Shaping a nanobody against an anti-anti-sigma regulatory factor

The target, an anti-anti-sigma regulatory factor from Sphingomonadales or possibly one domain of it: MDMIILPPVIDRTTASALLSQLDQAISGKNDVVVEGRDVTRIGQAGLQLLLSAQLTAASRGVAMTVHASHAMQAAADLTGLTQTFSWVGDSHDQ

The starting nanobody: EVQLVESGGGLVKPGGSLRLSCAASGRTFGITVMAWFRQAPGKEREFVSAIARGGSTLYADSVKGRFTISRDNAKNSLYLQMNSLRAEDTAVYYCAAGEPGSYRLIPDDFDYWGQGTLVTVSS

Predicted starting complex, target first:
């Protein structure tokens, strides 16, 4: 089980740094957990990063679970990407 | 510079409980994640549990439901409550802390380490 904790703010710079670490985790043999429940702000680059990581993991047979914050879900809603993501967590899963 | 000191290890019988503590001192303002790792004899150091600055927690599958990580920000202290201990939990337990930029929960991504505290679970 490889685990990644997302920072509170995911802007273009942070998304670039996360890309390398997500790629390394997905290239491993273990399933991946992305913990995002503390994220308070996420931009378009961050959303595209998470989408790309999700698709890459699926193509490699790696299970990826994303624990989303309310801010992440709201950002996905505003950009029309909500149906593309299958996130777990603060989407009323208390 | 951050210094981490673990305590609370010891000998306990299977099914027992222990509470580990980790006191952090120094320039702790930049720490974004704290974690417990463990290393059994002859094995690699492995992830046990982490707590992010925002309060979110993660657990390795092998300890989920038995261990509880917590933090007291006023005391700059990290805790690990270990219940229902098993022989396979025997290891040296390490406290670790990470600054911004360390997002994976692997040993290489943590900037600061304690010296460890031994937990032995034996009949």
């Amino acid at each position: 089980m490889d685990m990644i904790i997302l920072p509170p703010v995911i802007d273009r710079t942070t998304a670039s740094a996360l890309l390398s670490q997500l790629d390394q985790a997905i290239s491993g043999k273990n399933d991946v957990v992305v913990e995002g429940r503390d994220v308070t702000r996420i931009g378009q680059a961050g959303l595209q990063l998470l989408l790309s990581a999700q698709l890459t993991a699926a193509s490699r047979g790696v299970a990826m679970t994303v624990h989303a914050s309310h801010a992440m879900q709201a950002a996905a809603d505003l950009t029309g990407l909500t149906q593309t993501f299958s996130w777990v967590g603060d989407s009323h899963d208390q | 510079e951050v210094q981490l000191v673990e305590s609370g290890g010891g000998l306990v019988k299977p099914g027992g409980s222990l509470r580990l503590s980790c006191a952090a001192s120094g320039r702790t303002f930049g720490i974004t994640v704290m974690a417990w790792f463990r290393q059994a004899p002859g094995k690699e150091r492995e992830f046990v549990s982490a707590i992010a600055r925002g309060g979110s927690t993660l657990y390795a599958d092998s300890v989920k439901g038995r261990f509880t990580i917590s933090r007291d920000n006023a005391k700059n202290s990290l805790y690990l409550q270990m219940n229902s201990l098993r022989a396979e939990d025997t290891a040296v337990y390490y406290c670790a802390a990470g600054e911004p930029g360390s997002y994976r929960l692997i040993p290489d991504d943590f900037d600061y380490w304690g010296q460890g505290t031994l937990v032995t679970v034996s009949s």

The site spans the target's strand residues D2 to I5 and E35, a helical face including A17, L18 and Q21, and loops carrying P7, P8, R37 and D38. Both chains are numbered sequentially, without an antibody scheme. In the binder's CDR3 loop, Y103 and L105 pair their backbones with target I5 and M3, while R104 forms a salt bridge with target D2. CDR2 reaches across to target E35 and D38.

All structures and outcomes here are computed predictions, untested by experiment. Each step makes one or more swaps in the baseline, the best design so far, and swaps always refer to binder residues.

What happens when G101L puts a leucine into CDR3? Predicted affinity falls sharply. The glycine's backbone hydrogen-bonds to target Q21, whereas the variant cannot be placed reliably on the target. Leucine adds bulk and restricts the backbone, which may unsettle the loop in this sequence, but there are no dependable new contacts to confirm that. The starting design stays the baseline.

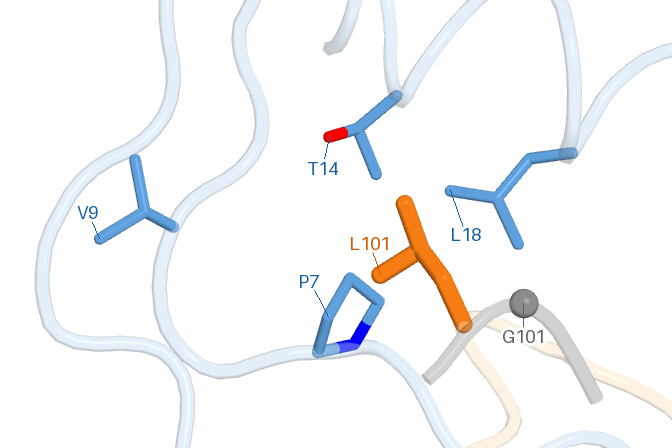
G101L is overlaid on the baseline pose, with the old residue in gray, the new one in orange and target P7, V9, T14 and L18 in blue. These views use one predicted model apiece and draw its polar contacts as dashes; the text follows the consensus of the predictions, so the two can differ.

How do S102N and Y103M fare, just along the same loop? Predicted binding is greatly reduced, and neither is kept. S102 only grazes target Q21, but Y103 nestles against P7, A17, L18 and Q21. The variant has no trustworthy pose. A flexible methionine may fill that space less well than a broad ring, though the two swaps cannot be judged separately.

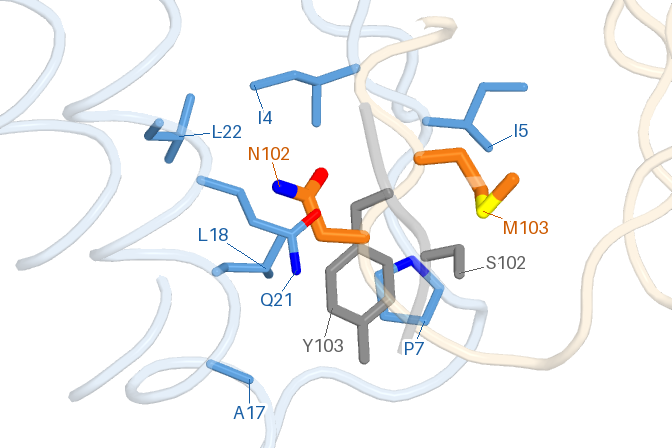
S102N and Y103M are overlaid on the baseline pose near target I5, P7, A17, L18 and Q21.

Does removing one methyl group from CDR2, with A52G, matter? Predicted affinity rises, and this becomes the baseline. Alanine rests against target I5, while glycine only brushes I5 and D38. Binder Y103 gains contact with target T14, but S56 loses its hydrogen bond to target E35 and L58 its packing against I5. These contacts do not readily explain the gain; a freer backbone may let CDR2 settle more comfortably.

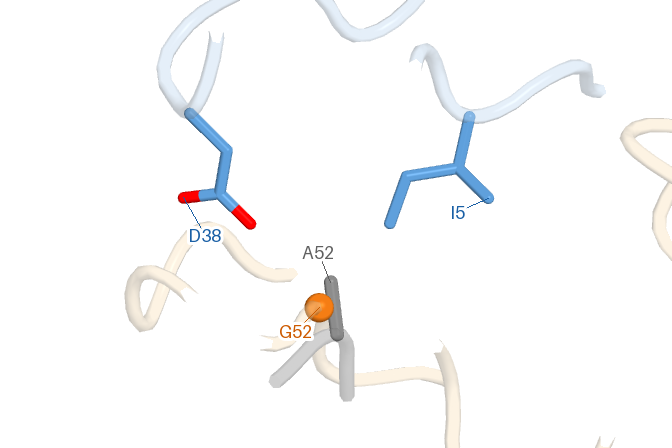
A52G is shown beside target I5 and D38.

What about a negative charge in CDR1, through V33D? Predicted binding is essentially unchanged. Aspartate lies against target I5 as valine does, and binder R53 picks up contact with target P8. The position seems not to require a hydrophobic side chain, but the swap is not adopted.

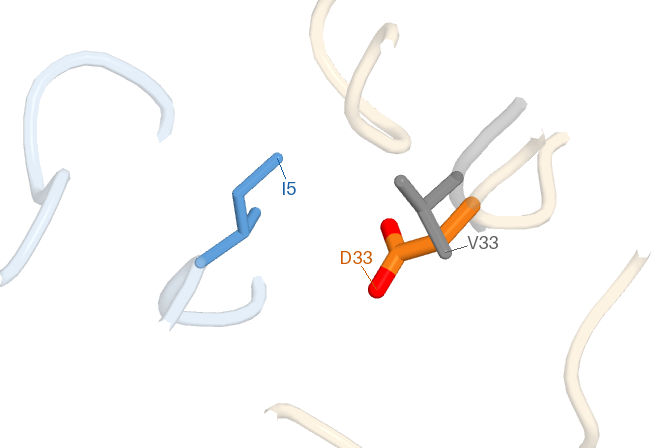
Binder V33D is shown next to target I5.

What if G54I in CDR2 joins G101L and S102R in CDR3? Predicted affinity is far lower, so the baseline stands. There, the two glycines make backbone hydrogen bonds to target D38 and Q21 respectively, and S102 skims Q21. The variant finds no convincing placement, and no single swap can be blamed.

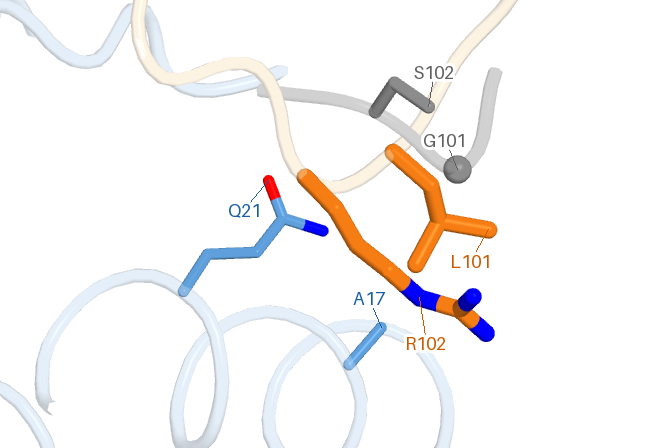
G101L and S102R are overlaid on the baseline pose with target A17 and Q21.

How does G54I do alongside V33D? The pair is predicted to diminish binding severely and is dropped. The baseline's contacts, binder V33 with target I5 and G54 with target D38, give way to an uncertain pose. Since V33D alone is neutral, this points to G54I. A bulky, branched residue may distort the loop where its backbone meets D38.

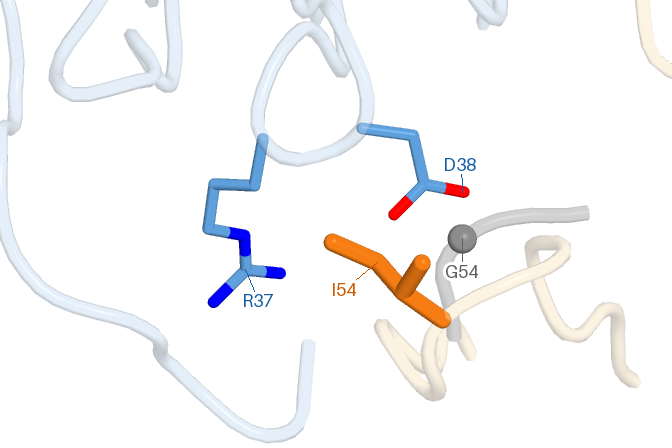
G54I is shown with target R37 and D38.

And if G54I is paired with S102R? Predicted binding is again much reduced, and the baseline holds. Neither the G54 hydrogen bond to target D38 nor the light touch of S102 on Q21 can be followed into a reliable complex. Leaving G101L out of the earlier triple swap is therefore no remedy.

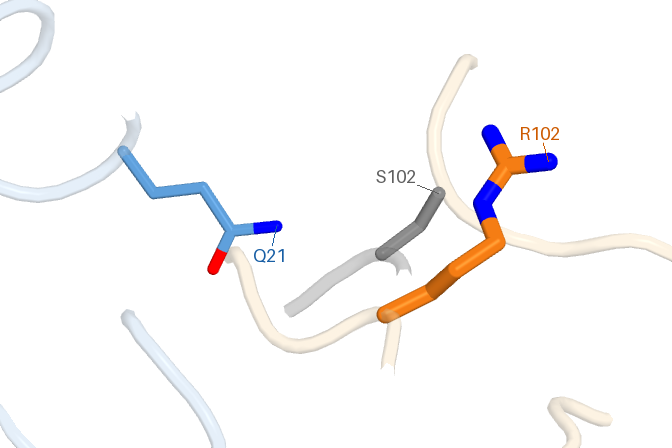
S102R is shown near target Q21.

What comes of combining V33D with G101L? Predicted affinity stays about level, so neither is carried forward. L101 keeps the backbone hydrogen bond to target Q21 and adds packing against T13, while D33 loosens its contact with I5. Binder R53 gains target P8, and L58 regains I5. Leucine evidently can fit at 101 in some settings.

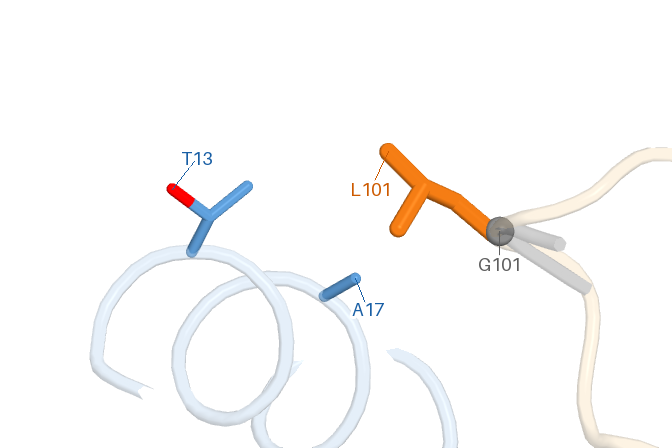
G101L is shown with target T13 and A17.

Where does G30S in CDR1, together with G54I, lead? Predicted affinity falls steeply, and both are discarded. G30 has no lasting contact with the target, whereas G54 bonds to D38, and the variant's placement is unresolved. G54I is the likelier cause, as every variant carrying it has fared this way.

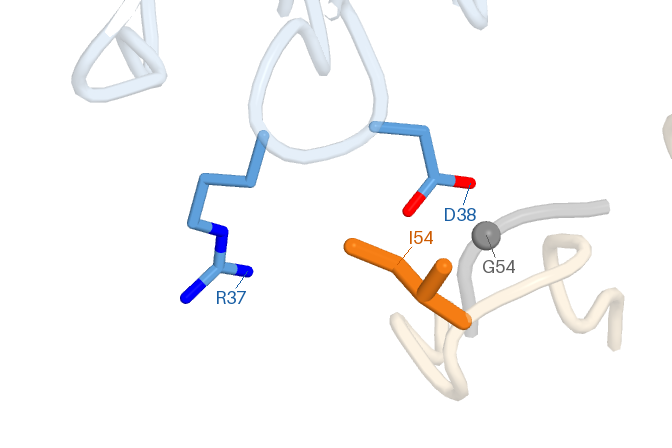
G54I appears beside the target loop residues R37 and D38.

What does G101L do by itself, now that the baseline carries A52G? Predicted binding is greatly reduced, and the swap is set aside. In place of a complex with G101 bonded to target Q21, there is no credible pose. Adding V33D makes this same sequence neutral, so the leucine's effect appears to depend on other binder residues.

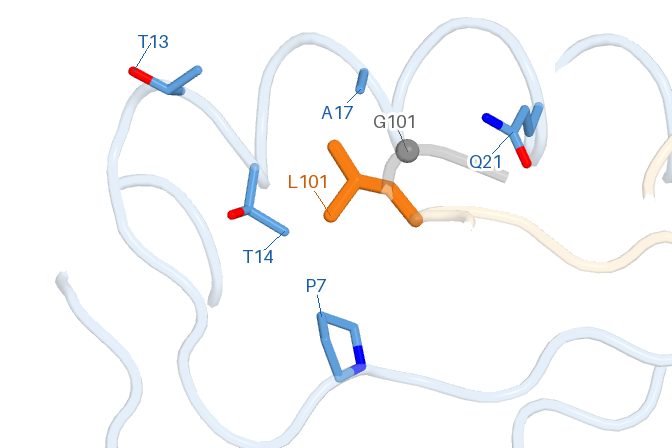
G101L is overlaid on the baseline pose among target P7, T13, T14, A17 and Q21.

Does a shorter side chain in CDR2, from L58V, make a difference? Predicted binding is about the same, and leucine stays. Valine sits against target M3 and E35 just as leucine does, suggesting that a somewhat smaller hydrophobic group can cover this patch of strand.

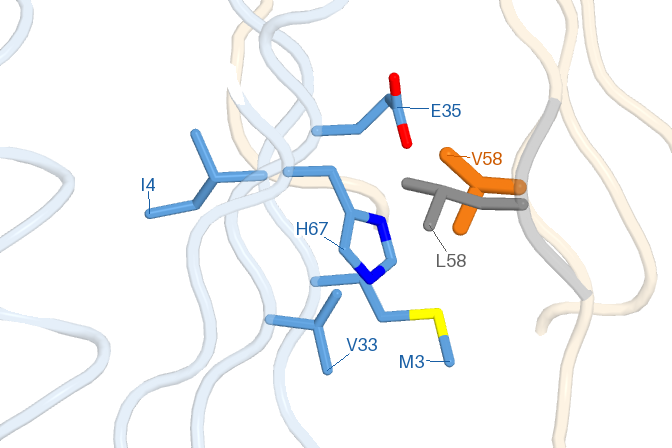
L58V is shown with target M3, I4, V33, E35 and H67.

What follows from S56E in the same loop? Predicted affinity is much lower, so serine remains. S56 lies against target E35 and hydrogen-bonds to D38 through both backbone and side chain. The glutamate variant has no dependable pose. It plausibly suffers from trading a small hydroxyl for a longer, negative side chain beside two acidic target residues.

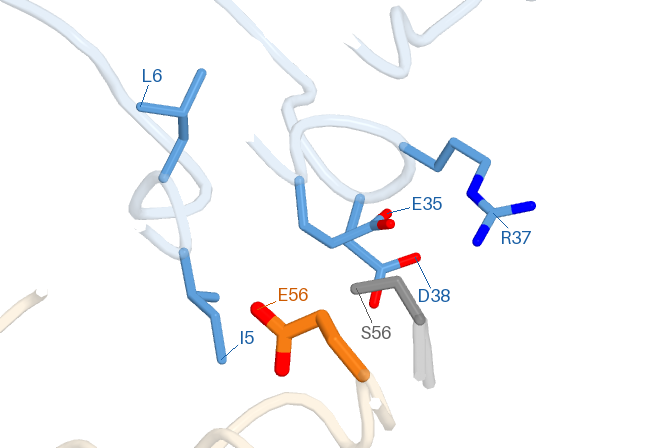
S56E is shown with target I5, L6, E35, R37 and D38.

How does the design respond to G54H in CDR2 with Y103F in CDR3? Together they are predicted to diminish binding greatly, and neither is retained. G54 bonds to target D38, and Y103 touches P7 and the helix from T14 to Q21; the variant cannot be positioned with confidence. Phenylalanine keeps the ring and loses only the hydroxyl, so bulk at 54 is a reasonable suspect, though Y103F is not cleared.

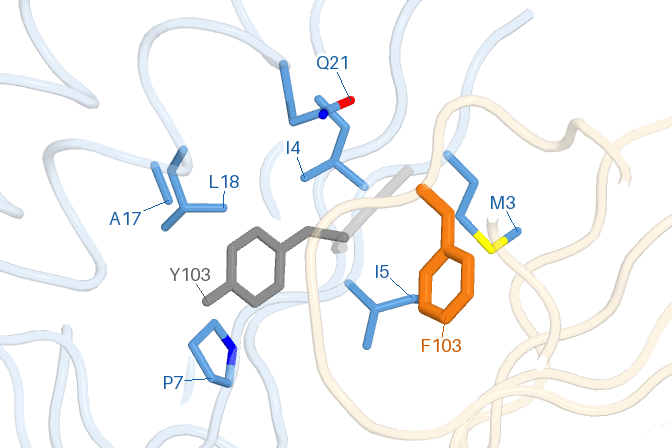
Y103F is shown among target I5, P7, A17, L18 and Q21.

What do two leucines in CDR3, G98L and G101L, bring? Predicted binding is improved, and both enter the baseline. L101 keeps the backbone bond to target Q21 and now covers T14 and A17, while Y103 gives up T14 and L58 regains I5. Position 98 makes no steady target contact before or after. Yet G98L is all that separates this design from G101L alone, so it may help indirectly, by shaping the loop that presents L101.

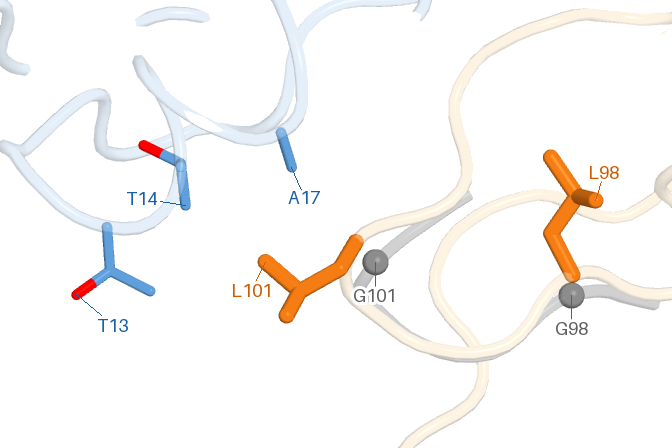
G98L and G101L are shown with target T13, T14 and A17.

What about two alanines in CDR2, G54A and L58A? Predicted affinity falls a long way, and the baseline is kept. A54 preserves the backbone bond to target D38 and adds packing there. A58, however, scarcely reaches M3, where leucine covers M3, I5 and E35. Binder R104 also loses its backbone bond to target Q21 and its contact with A25. Lost hydrophobic cover is a likely contributor, though G54A may share the cost.

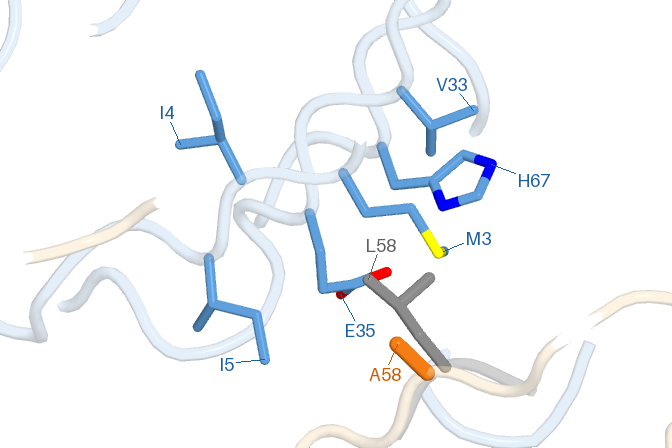
L58A is shown with target M3, I4, I5, V33, E35 and H67.

How does V33D in CDR1 combine with E99G and S102R in CDR3? Predicted affinity is higher, and all three join the baseline. D33 still contacts target I5, although it sits near the like charge of D38. Position 99 stays off the target, and R102 only grazes Q21, as serine does. Binder R53 gains packing against target P7 and P8, while L58 loses I5, L101 loses A17 and R104 loses its backbone bond to Q21. The proline contacts may help, but no one swap can take the credit.

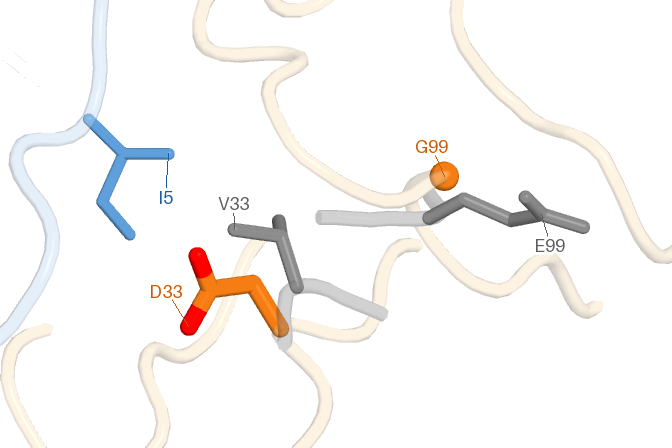
Binder V33D and E99G are shown with target I5.

What if D33I makes that CDR1 position hydrophobic while R102S restores serine in CDR3? Predicted binding is reduced, so both are rejected. I33 touches target I5 without the charge conflict, S102 skims Q21, and the three contacts just lost return. However, binder R53 leaves target P7 and P8, and T57 loses a backbone hydrogen bond to R37. This suggests that the hold on the target's loops outweighs what is recovered.

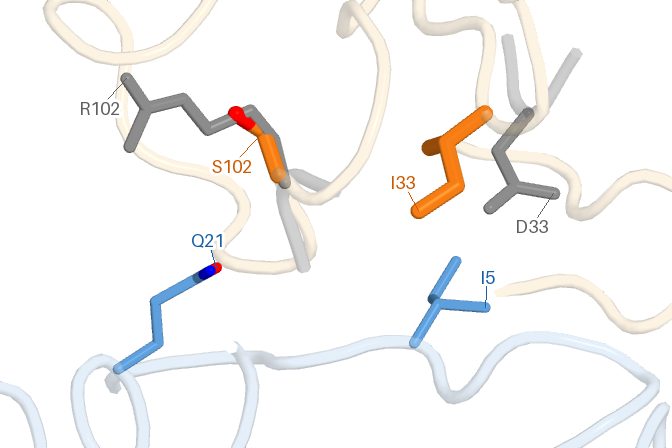
D33I and R102S are shown with target I5 and Q21.

The best design overall carries V33D, A52G, G98L, E99G, G101L and S102R. Its modelled interface is confident, and its predicted affinity is far higher than that of the starting nanobody.

Its sequence is: EVQLVESGGGLVKPGGSLRLSCAASGRTFGITDMAWFRQAPGKEREFVSAIGRGGSTLYADSVKGRFTISRDNAKNSLYLQMNSLRAEDTAVYYCAALGPLRYRLIPDDFDYWGQGTLVTVSS

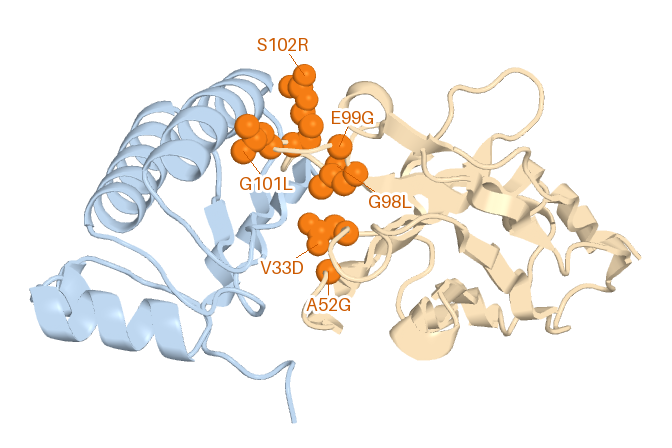
The whole final complex shows the target in pale blue and the binder in pale orange, with side chains that differ from the start as orange spheres.

The predictions favor a binder whose CDR3 pairs its backbone with the target strand at M3 and I5. In the best design, aromatic Y103 lies between target P7 and the helix, positive R104 meets D2, and hydrophobic L105 and framework F47 cover M3, though the last three binder residues are never varied. Leucine at 101 adds contact with the helix, but improves predicted binding only in designs that also carry L98.

In CDR2, they favor glycine at 52 and 54, a small hydrogen-bonding serine at 56 facing target D38, and leucine or valine at 58 over M3. Binder R53 reaches the target's prolines in the confidently placed designs carrying D33, and D33, G99 and R102 are favored as a set. They argue against bulk at 54, glutamate at 56 and G101L on its own. Less certainly, since these swaps come only in pairs, they also argue against replacing Y103 or trimming L58 to alanine.